# Mutating a minibinder against a Bacillota DNA ligase

Target, an ATP-dependent DNA ligase from Bacillota (possibly a single domain): MPGARSRDWLKVKRRSEMLAVVVGYTNPTGRPGGLLLGAYRDGRLRYIGRVGSGLSGADLAAIRHHLPSGPCPLAEIPRLRERFGGDPGPVVWVEPLLTVRVSFTEWTEEGRLRDPVVVGFSAEPPEAAVIP

Starting binder, 69 residues: MSMKEEVEELKKQVYELKQQIVSEGVLDFIANGGGETKKQRRRRRRMQRQLLLLLLQYHYAAYEYRRQQ

Computed backbone of the complex, before any changes:
């Protein structure tokens, strides 16, 4: 019989999962950063958030070394400062080629992923990453 | 090898490596009663890094092929 009166059962939150495209990364110098994510709506690539959880330093290094950088691929340049996330630091935009599966708790009112975690990298084409 | 054949070969290699990672993860889980040893964790991380590098090659090759169509 588990410990009685624990509220851990009520804290188990459902998480959604979706396919996203890597559109950039932050903190290109020295420190582990995060990935900037996009997904398509109406054929337009939109920013959906930043993720750092679920990534190793080696993952980020491989992405920085192999993904071509370039102009921002997003339909609109996003406001990256989050109310509770602080300044993301320098951004490098990349060709939107690499797809990733990401888990999250909910969509924010601003259309961003809340509590995103990288689940894995994907072979799906970037066009398959669509906002539900 | 043609660009199309290169893309298909890379996709096959991605699939095979993904299946290997899943298969070994299931076997490790069964053997350890749901835990993971340090050695198993290092192997899993190495395989996941290999998968990422292969995916980067695949996505680039697929992009180049589509661009030339």

The site spans a target helix (D59, A62, I63, H66), a strand (V119 to F121) and loops (L67, P68, E95, L97, L98, S122, A123). The binder meets it mainly through its second helix, with L52, L53, L55, L56, Y58, H59 and Y63. All structures and binding effects here come from computation rather than experiment. Mutations always refer to the binder, and each variant is built on and compared with the current lead, initially the starting sequence.

## K18M/L52I/Y58I

Binder K18 grazes target F121, L52 sits against target D59, A62, L98 and F121, and Y58 meets target A123. In prediction, this mutant looks like a large step backward. It has no reliable placement on the target. Isoleucine branches nearer the backbone than leucine and may fit poorly at 52, but the three effects cannot be separated.

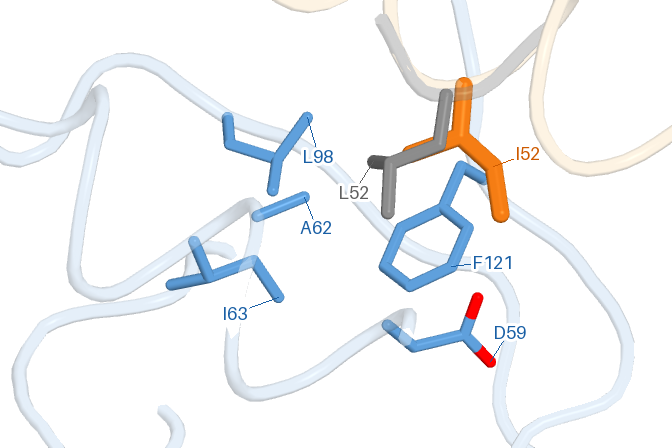
L52I overlaid on the earlier pose near target D59, L98 and F121, with the old side chain gray, the new one orange and target residues blue. Throughout, dashed lines are the polar contacts of just the one model drawn; the text counts only contacts that most of the models share.

## L55V

Binder L55 rests on target F121, S122 and A123. The mutant is expected to bind far less avidly than the current lead. No dependable pose emerges. Valine is shorter and less favorable in helices, so it may fail to fill the same space.

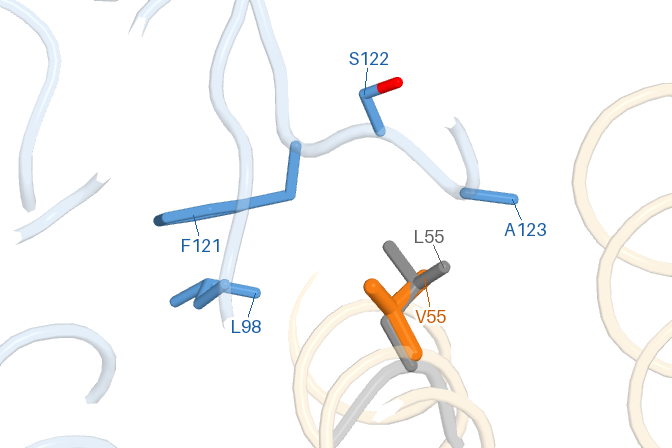
L55V overlaid on the earlier pose near target L98, F121, S122 and A123.

## K18A

Binder K18, on the first helix, only brushes target F121. The computed verdict is that alanine stabilizes binding, and this variant becomes the current lead.

A18 itself just skims target A123, but the contacts around it change. Binder Q48 gains a hydrogen bond to the target's F121 backbone, L52 trades target A62 for I63, L55 takes over target L98 from L56, and Y58 leaves target A123. Removing a long, charged side chain from the rim probably lets the binder settle differently.

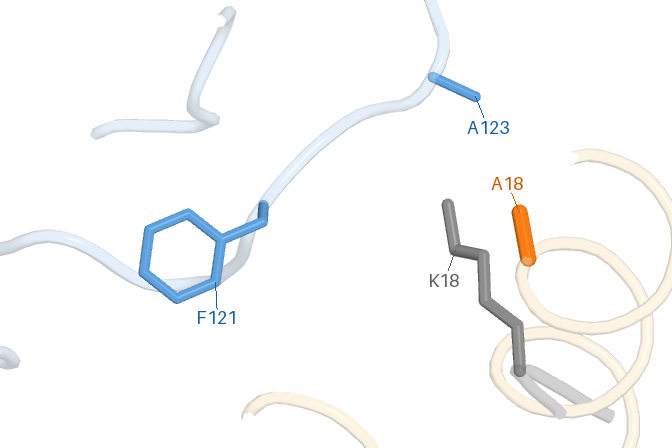
K18A beside target F121 and A123.

## L52M

Binder L52 now touches target D59, I63, L98 and F121. What methionine produces is much weaker predicted binding. M52 loses target L98 while keeping the rest, and a new salt bridge from binder R49 to target D59 does not compensate. Leucine's forked tip probably fills this spot better than an unbranched chain.

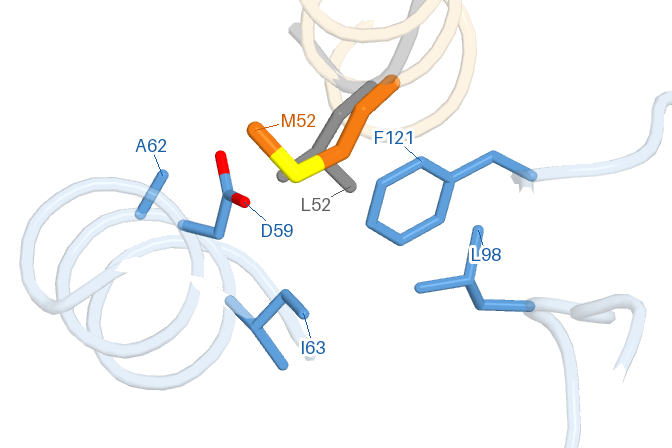
L52M among target D59, I63, L98 and F121.

## V14N/L52A/Y63F

Besides L52 in its hydrophobic niche, this changes binder V14, against target A123, and Y63, against target P68 and E95. The modelled binder plausibly binds far worse. It adopts another pose, where none of the new residues holds a lasting contact. Truncating L52 is a likely contributor, though it is not isolated.

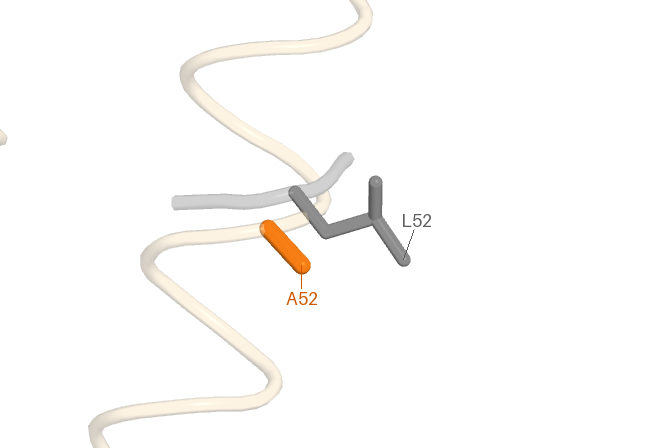
L52A with the earlier binder overlaid on the new pose, and no target residue near enough to draw.

## Q48G/L55M/L56F

Binder Q48 lies on target G120 and hydrogen-bonds to the F121 backbone. L55 meets target L98, S122 and A123, and L56 meets target A62, I63, H66 and L67. The predicted grip is greatly loosened, and placement becomes uncertain. Glycine cannot make the side-chain hydrogen bond and tends to weaken helices, while both leucine replacements could disturb the fit.

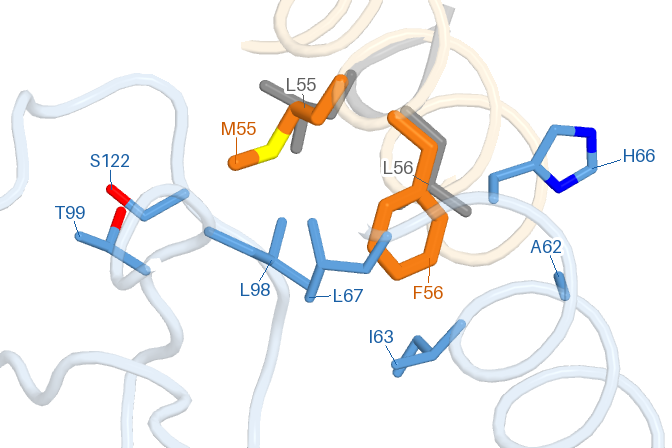
L56F and L55M overlaid on the earlier pose near target H66, L67 and L98.

## L56K

Binder L56 lies along the target helix and against target L67. In the models, lysine looks like a step backward. The binder docks differently, with K56 finding no regular partner. Burying a charge on this mostly nonpolar patch is probably too costly.

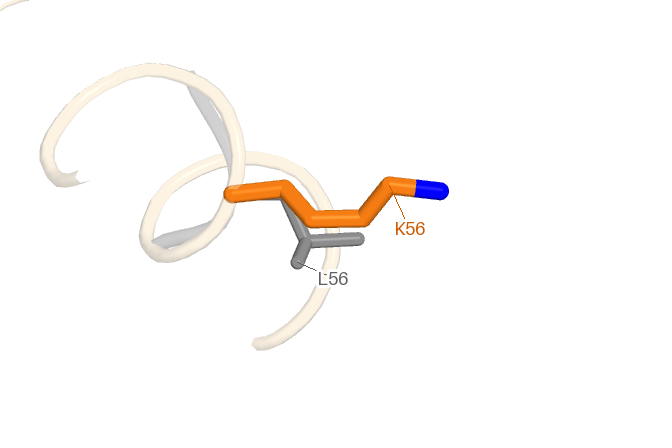
L56K with the earlier binder overlaid on the new pose, and no target residue within drawing range.

## A18V/L52F/R66Y

Binder A18 and R66 lightly touch target A123 and L97, respectively, while L52 sits between target I63 and F121. This mutant should bind far less avidly, by prediction. No convincing complex forms. Phenylalanine may be too bulky at 52, although the rim mutations could contribute.

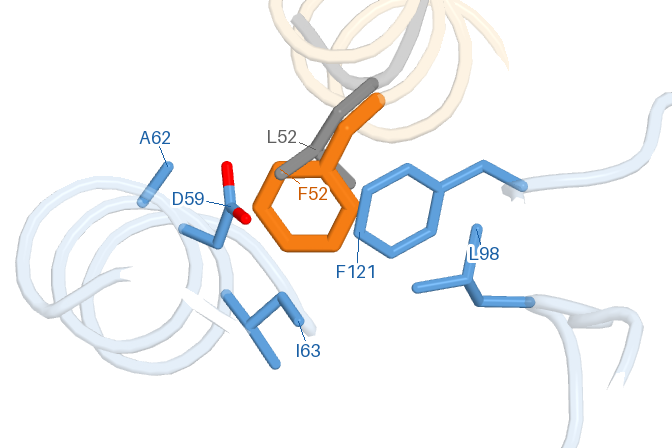
L52F overlaid on the earlier pose near target I63, L98 and F121.

## V14I/R44S/L52F

Binder V14 contacts target A123, R44 grazes target V119, and L52 occupies its usual niche. The computed verdict is strongly destabilizing for binding, with no trustworthy pose. A second loss with different companions adds to the suspicion that L52F crowds the site, without proving it.

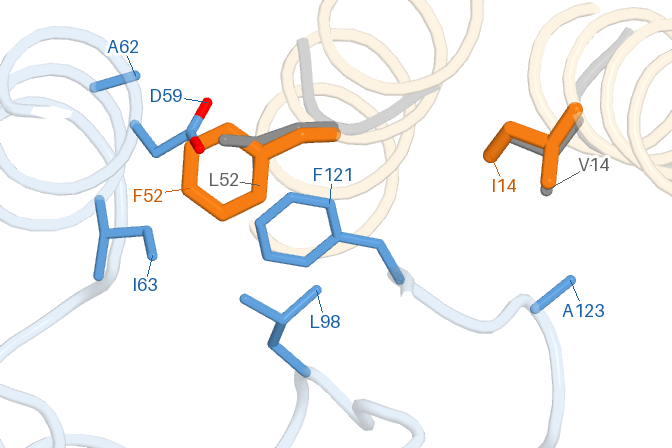
L52F and V14I overlaid on the earlier pose near target L98, F121 and A123.

## L55M/L56R/H59N

Binder L55 and L56 cover the middle of the site, and H59 rests on target L97 and L98. These mutations produce weaker predicted binding. The pose changes, and none of the three stays in touch with the target. Arginine may suffer at 56 as lysine does, but its share is unknown.

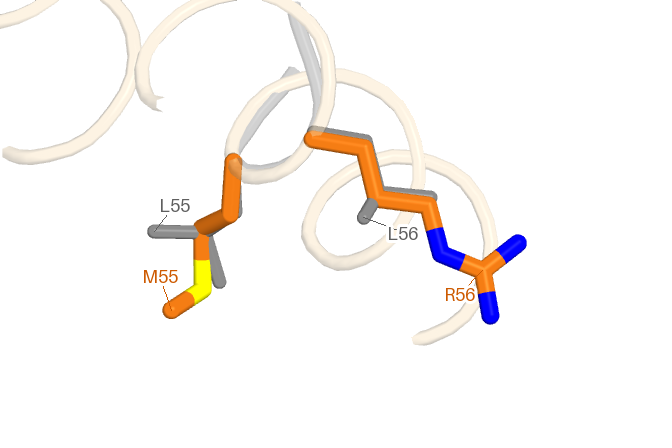
L56R and L55M with the earlier binder overlaid on the new pose, and no target residue close enough to show.

## H59D

Binder H59 lays its ring against target L97 and L98. With aspartate in place, the binder is modelled to bind much worse. It shifts, leaving the new side chain without a consistent contact. A short carboxylate is probably a poor partner for leucines, which offer nothing to replace the water it would shed.

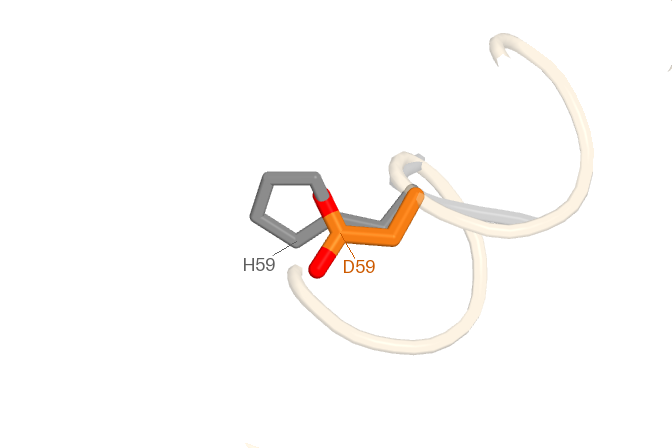
H59D with the earlier binder overlaid on the new pose, and no target residue near enough to appear.

## Y63K

Binder Y63 leans on target P68 and E95. Lysine sharply loosens the predicted grip, and no reliable pose remains. It could in principle pair with target E95, so charge complementarity alone is evidently insufficient. Losing a flat group beside the proline may matter more.

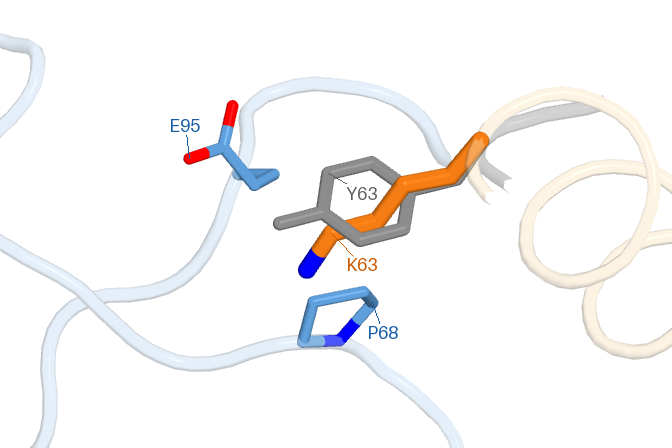
Y63K overlaid on the earlier pose beside target P68 and E95.

## L55M

Binder L55 touches target L98, S122 and A123. Methionine alone looks like a major computed setback, with the binder's position left uncertain. It is similar in size and also nonpolar, so this result and L55V suggest that leucine's shape matters.

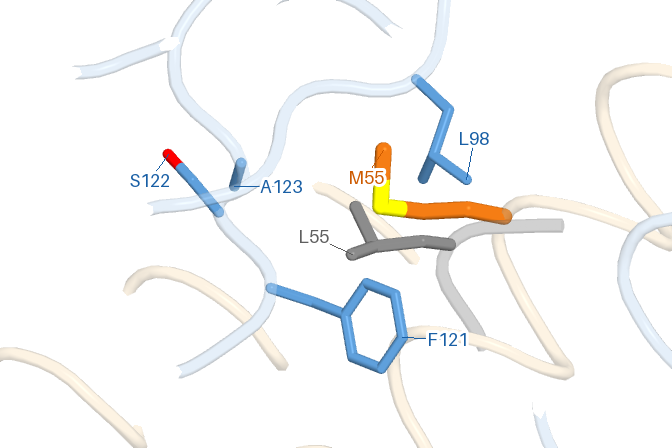
L55M near target L98, F121, S122 and A123.

## Q48V/L51W/L55Y

Binder Q48 hydrogen-bonds to the target's F121 backbone, L51 rests on that same residue, and L55 adjoins target L98. The mutant is expected to bind far less avidly. It finds no clear seat. Valine cannot supply the hydrogen bond, and two large rings may overfill the space.

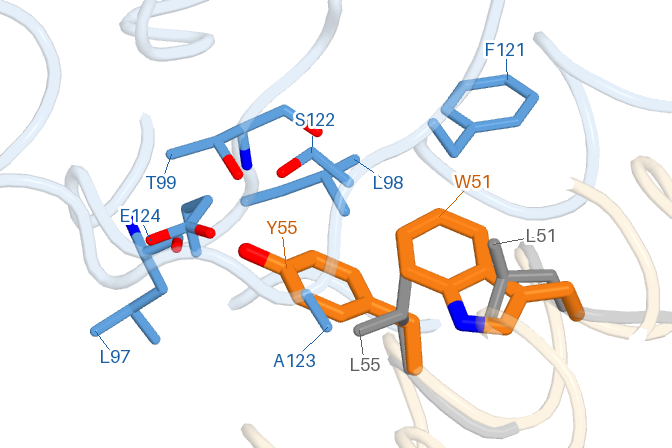
L55Y and L51W overlaid on the earlier pose near target L98, F121 and A123.

## L56A

Binder L56 spans target A62, I63, H66 and L67. The prediction is strongly destabilizing for binding, without a credible pose. Alanine suits helices and adds no charge, so lost hydrophobic contact is the likeliest cause.

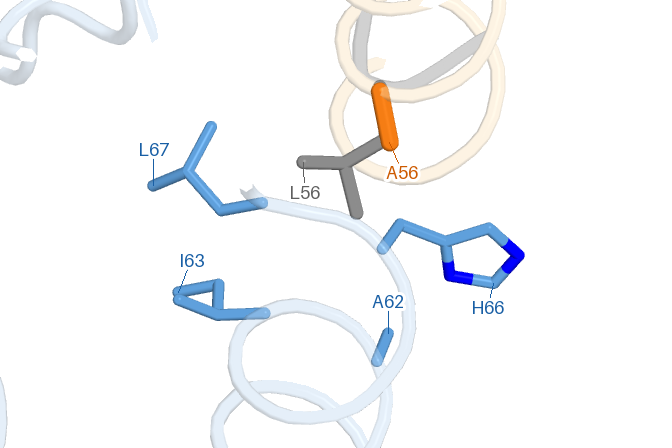
L56A overlaid on the earlier pose near target A62, I63, H66 and L67.

## A18Y/R44K/Q48F

Binder A18 and R44 skim target A123 and V119, while Q48 engages target G120 and F121. The result is much weaker computed binding. Placement is unreliable. Renewed bulk at 18 and loss of the glutamine's hydrogen bond are both plausible causes.

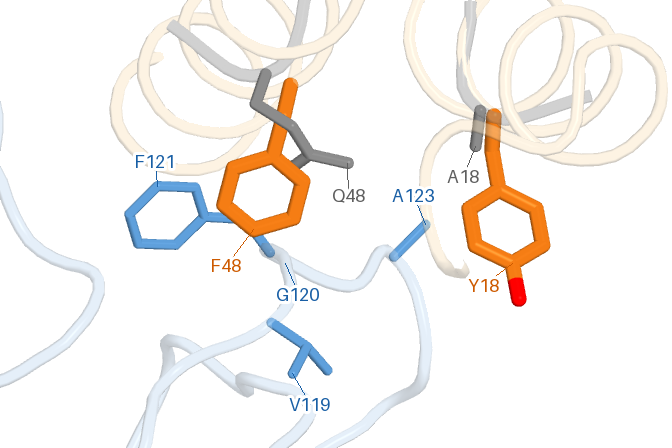
Q48F and A18Y overlaid on the earlier pose near target G120, F121 and A123.

## A18F/Q48E/L55V

Binder A18, Q48 and L55 all face the target stretch from G120 to A123. The modelled binder plausibly binds far worse, and no settled pose appears. L55V was already damaging alone in the starting design, so little can be inferred about the other two.

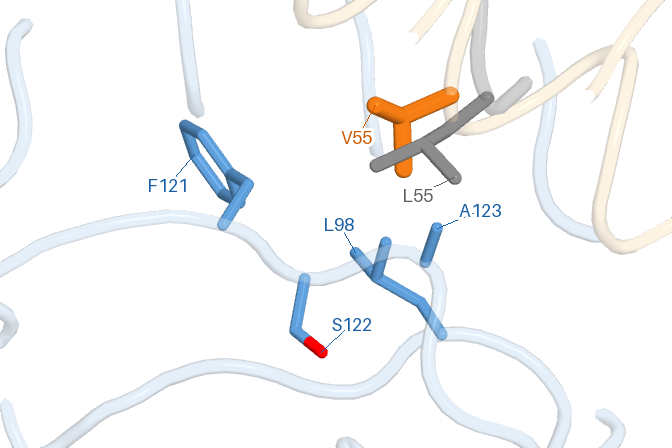
L55V near target L98, F121, S122 and A123.

## R49Q/L52H/H59F

Binder R49 brushes target D59, L52 fills its niche beside target F121, and H59 meets target L97 and L98. The predicted grip is greatly loosened, with no dependable docking. A polar ring at 52 is a reasonable suspect, but no single mutation can be blamed.

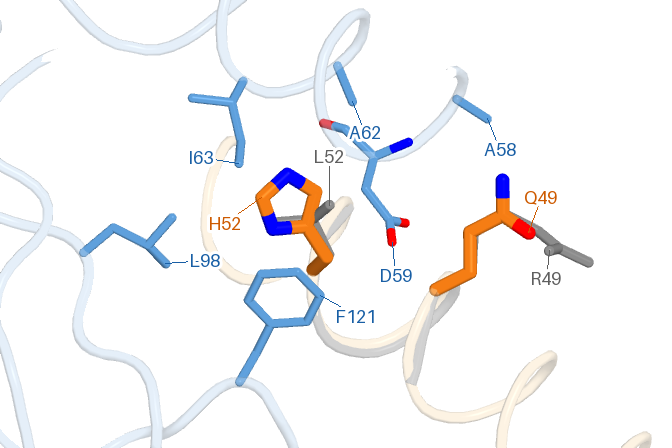
L52H and R49Q overlaid on the earlier pose near target D59, I63 and F121.

## Y15E/H59F/Y63R

Binder Y15 has no regular target contact, H59 sits on target L97 and L98, and Y63 on target P68 and E95. In prediction, this mutant looks like an improvement, and it becomes the current lead.

F59 keeps both leucines and also reaches target L67. R63 stays against target P68 and forms a salt bridge with E95. E15 remains off the interface, and binder L55 loses target S122. Phenylalanine probably suits the leucine cluster, while arginine offers a flat, charged tip that lysine lacks. None of the three is tested alone, so the credit belongs to the set.

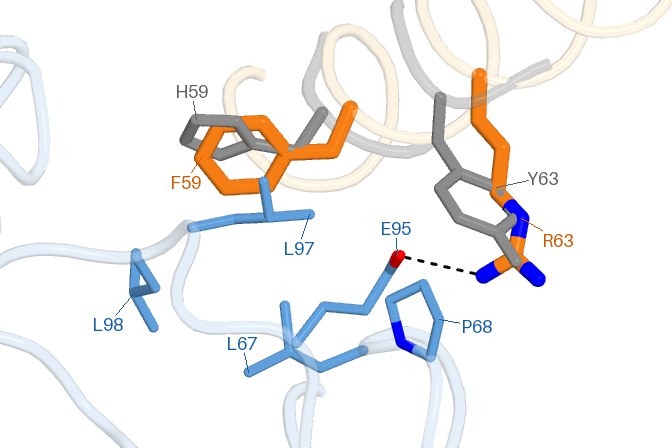
H59F and Y63R against target L67, P68, E95, L97 and L98.

## The final design

The best design overall carries Y15E/K18A/H59F/Y63R. Its modelled interface is confident, and it is predicted to bind far better than the start.

Final sequence: MSMKEEVEELKKQVEELAQQIVSEGVLDFIANGGGETKKQRRRRRRMQRQLLLLLLQYFYAAREYRRQQ

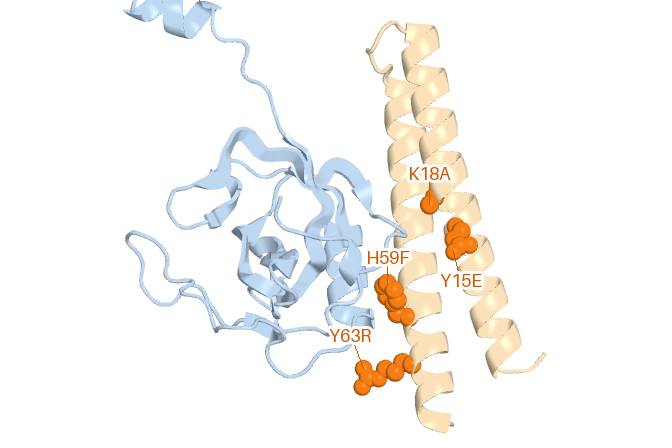
The final complex, with the target pale blue, the binder pale orange and side chains that differ from the start as orange spheres.

## What this target wants

The predictions favor leucine at binder 52, against target I63, L98 and F121, and at 56, against target A62, H66 and L67. Leucine is also preferred at 55, although its final contacts do not fully explain that sensitivity. Even conservative swaps fare badly at 52 and 55, as do truncation and charge at 56.

Around this core, the favored design keeps Q48 for its hydrogen bond to the target backbone, L51 on target F121 and V14 on target A123, though none is varied alone. Alanine is preferred to lysine at 18. Phenylalanine at 59, on the target's leucines, and arginine at 63, paired with target E95, are supported in combination with Y15E. The models argue against aspartate at 59 and against treating lysine as a stand-in for arginine at 63.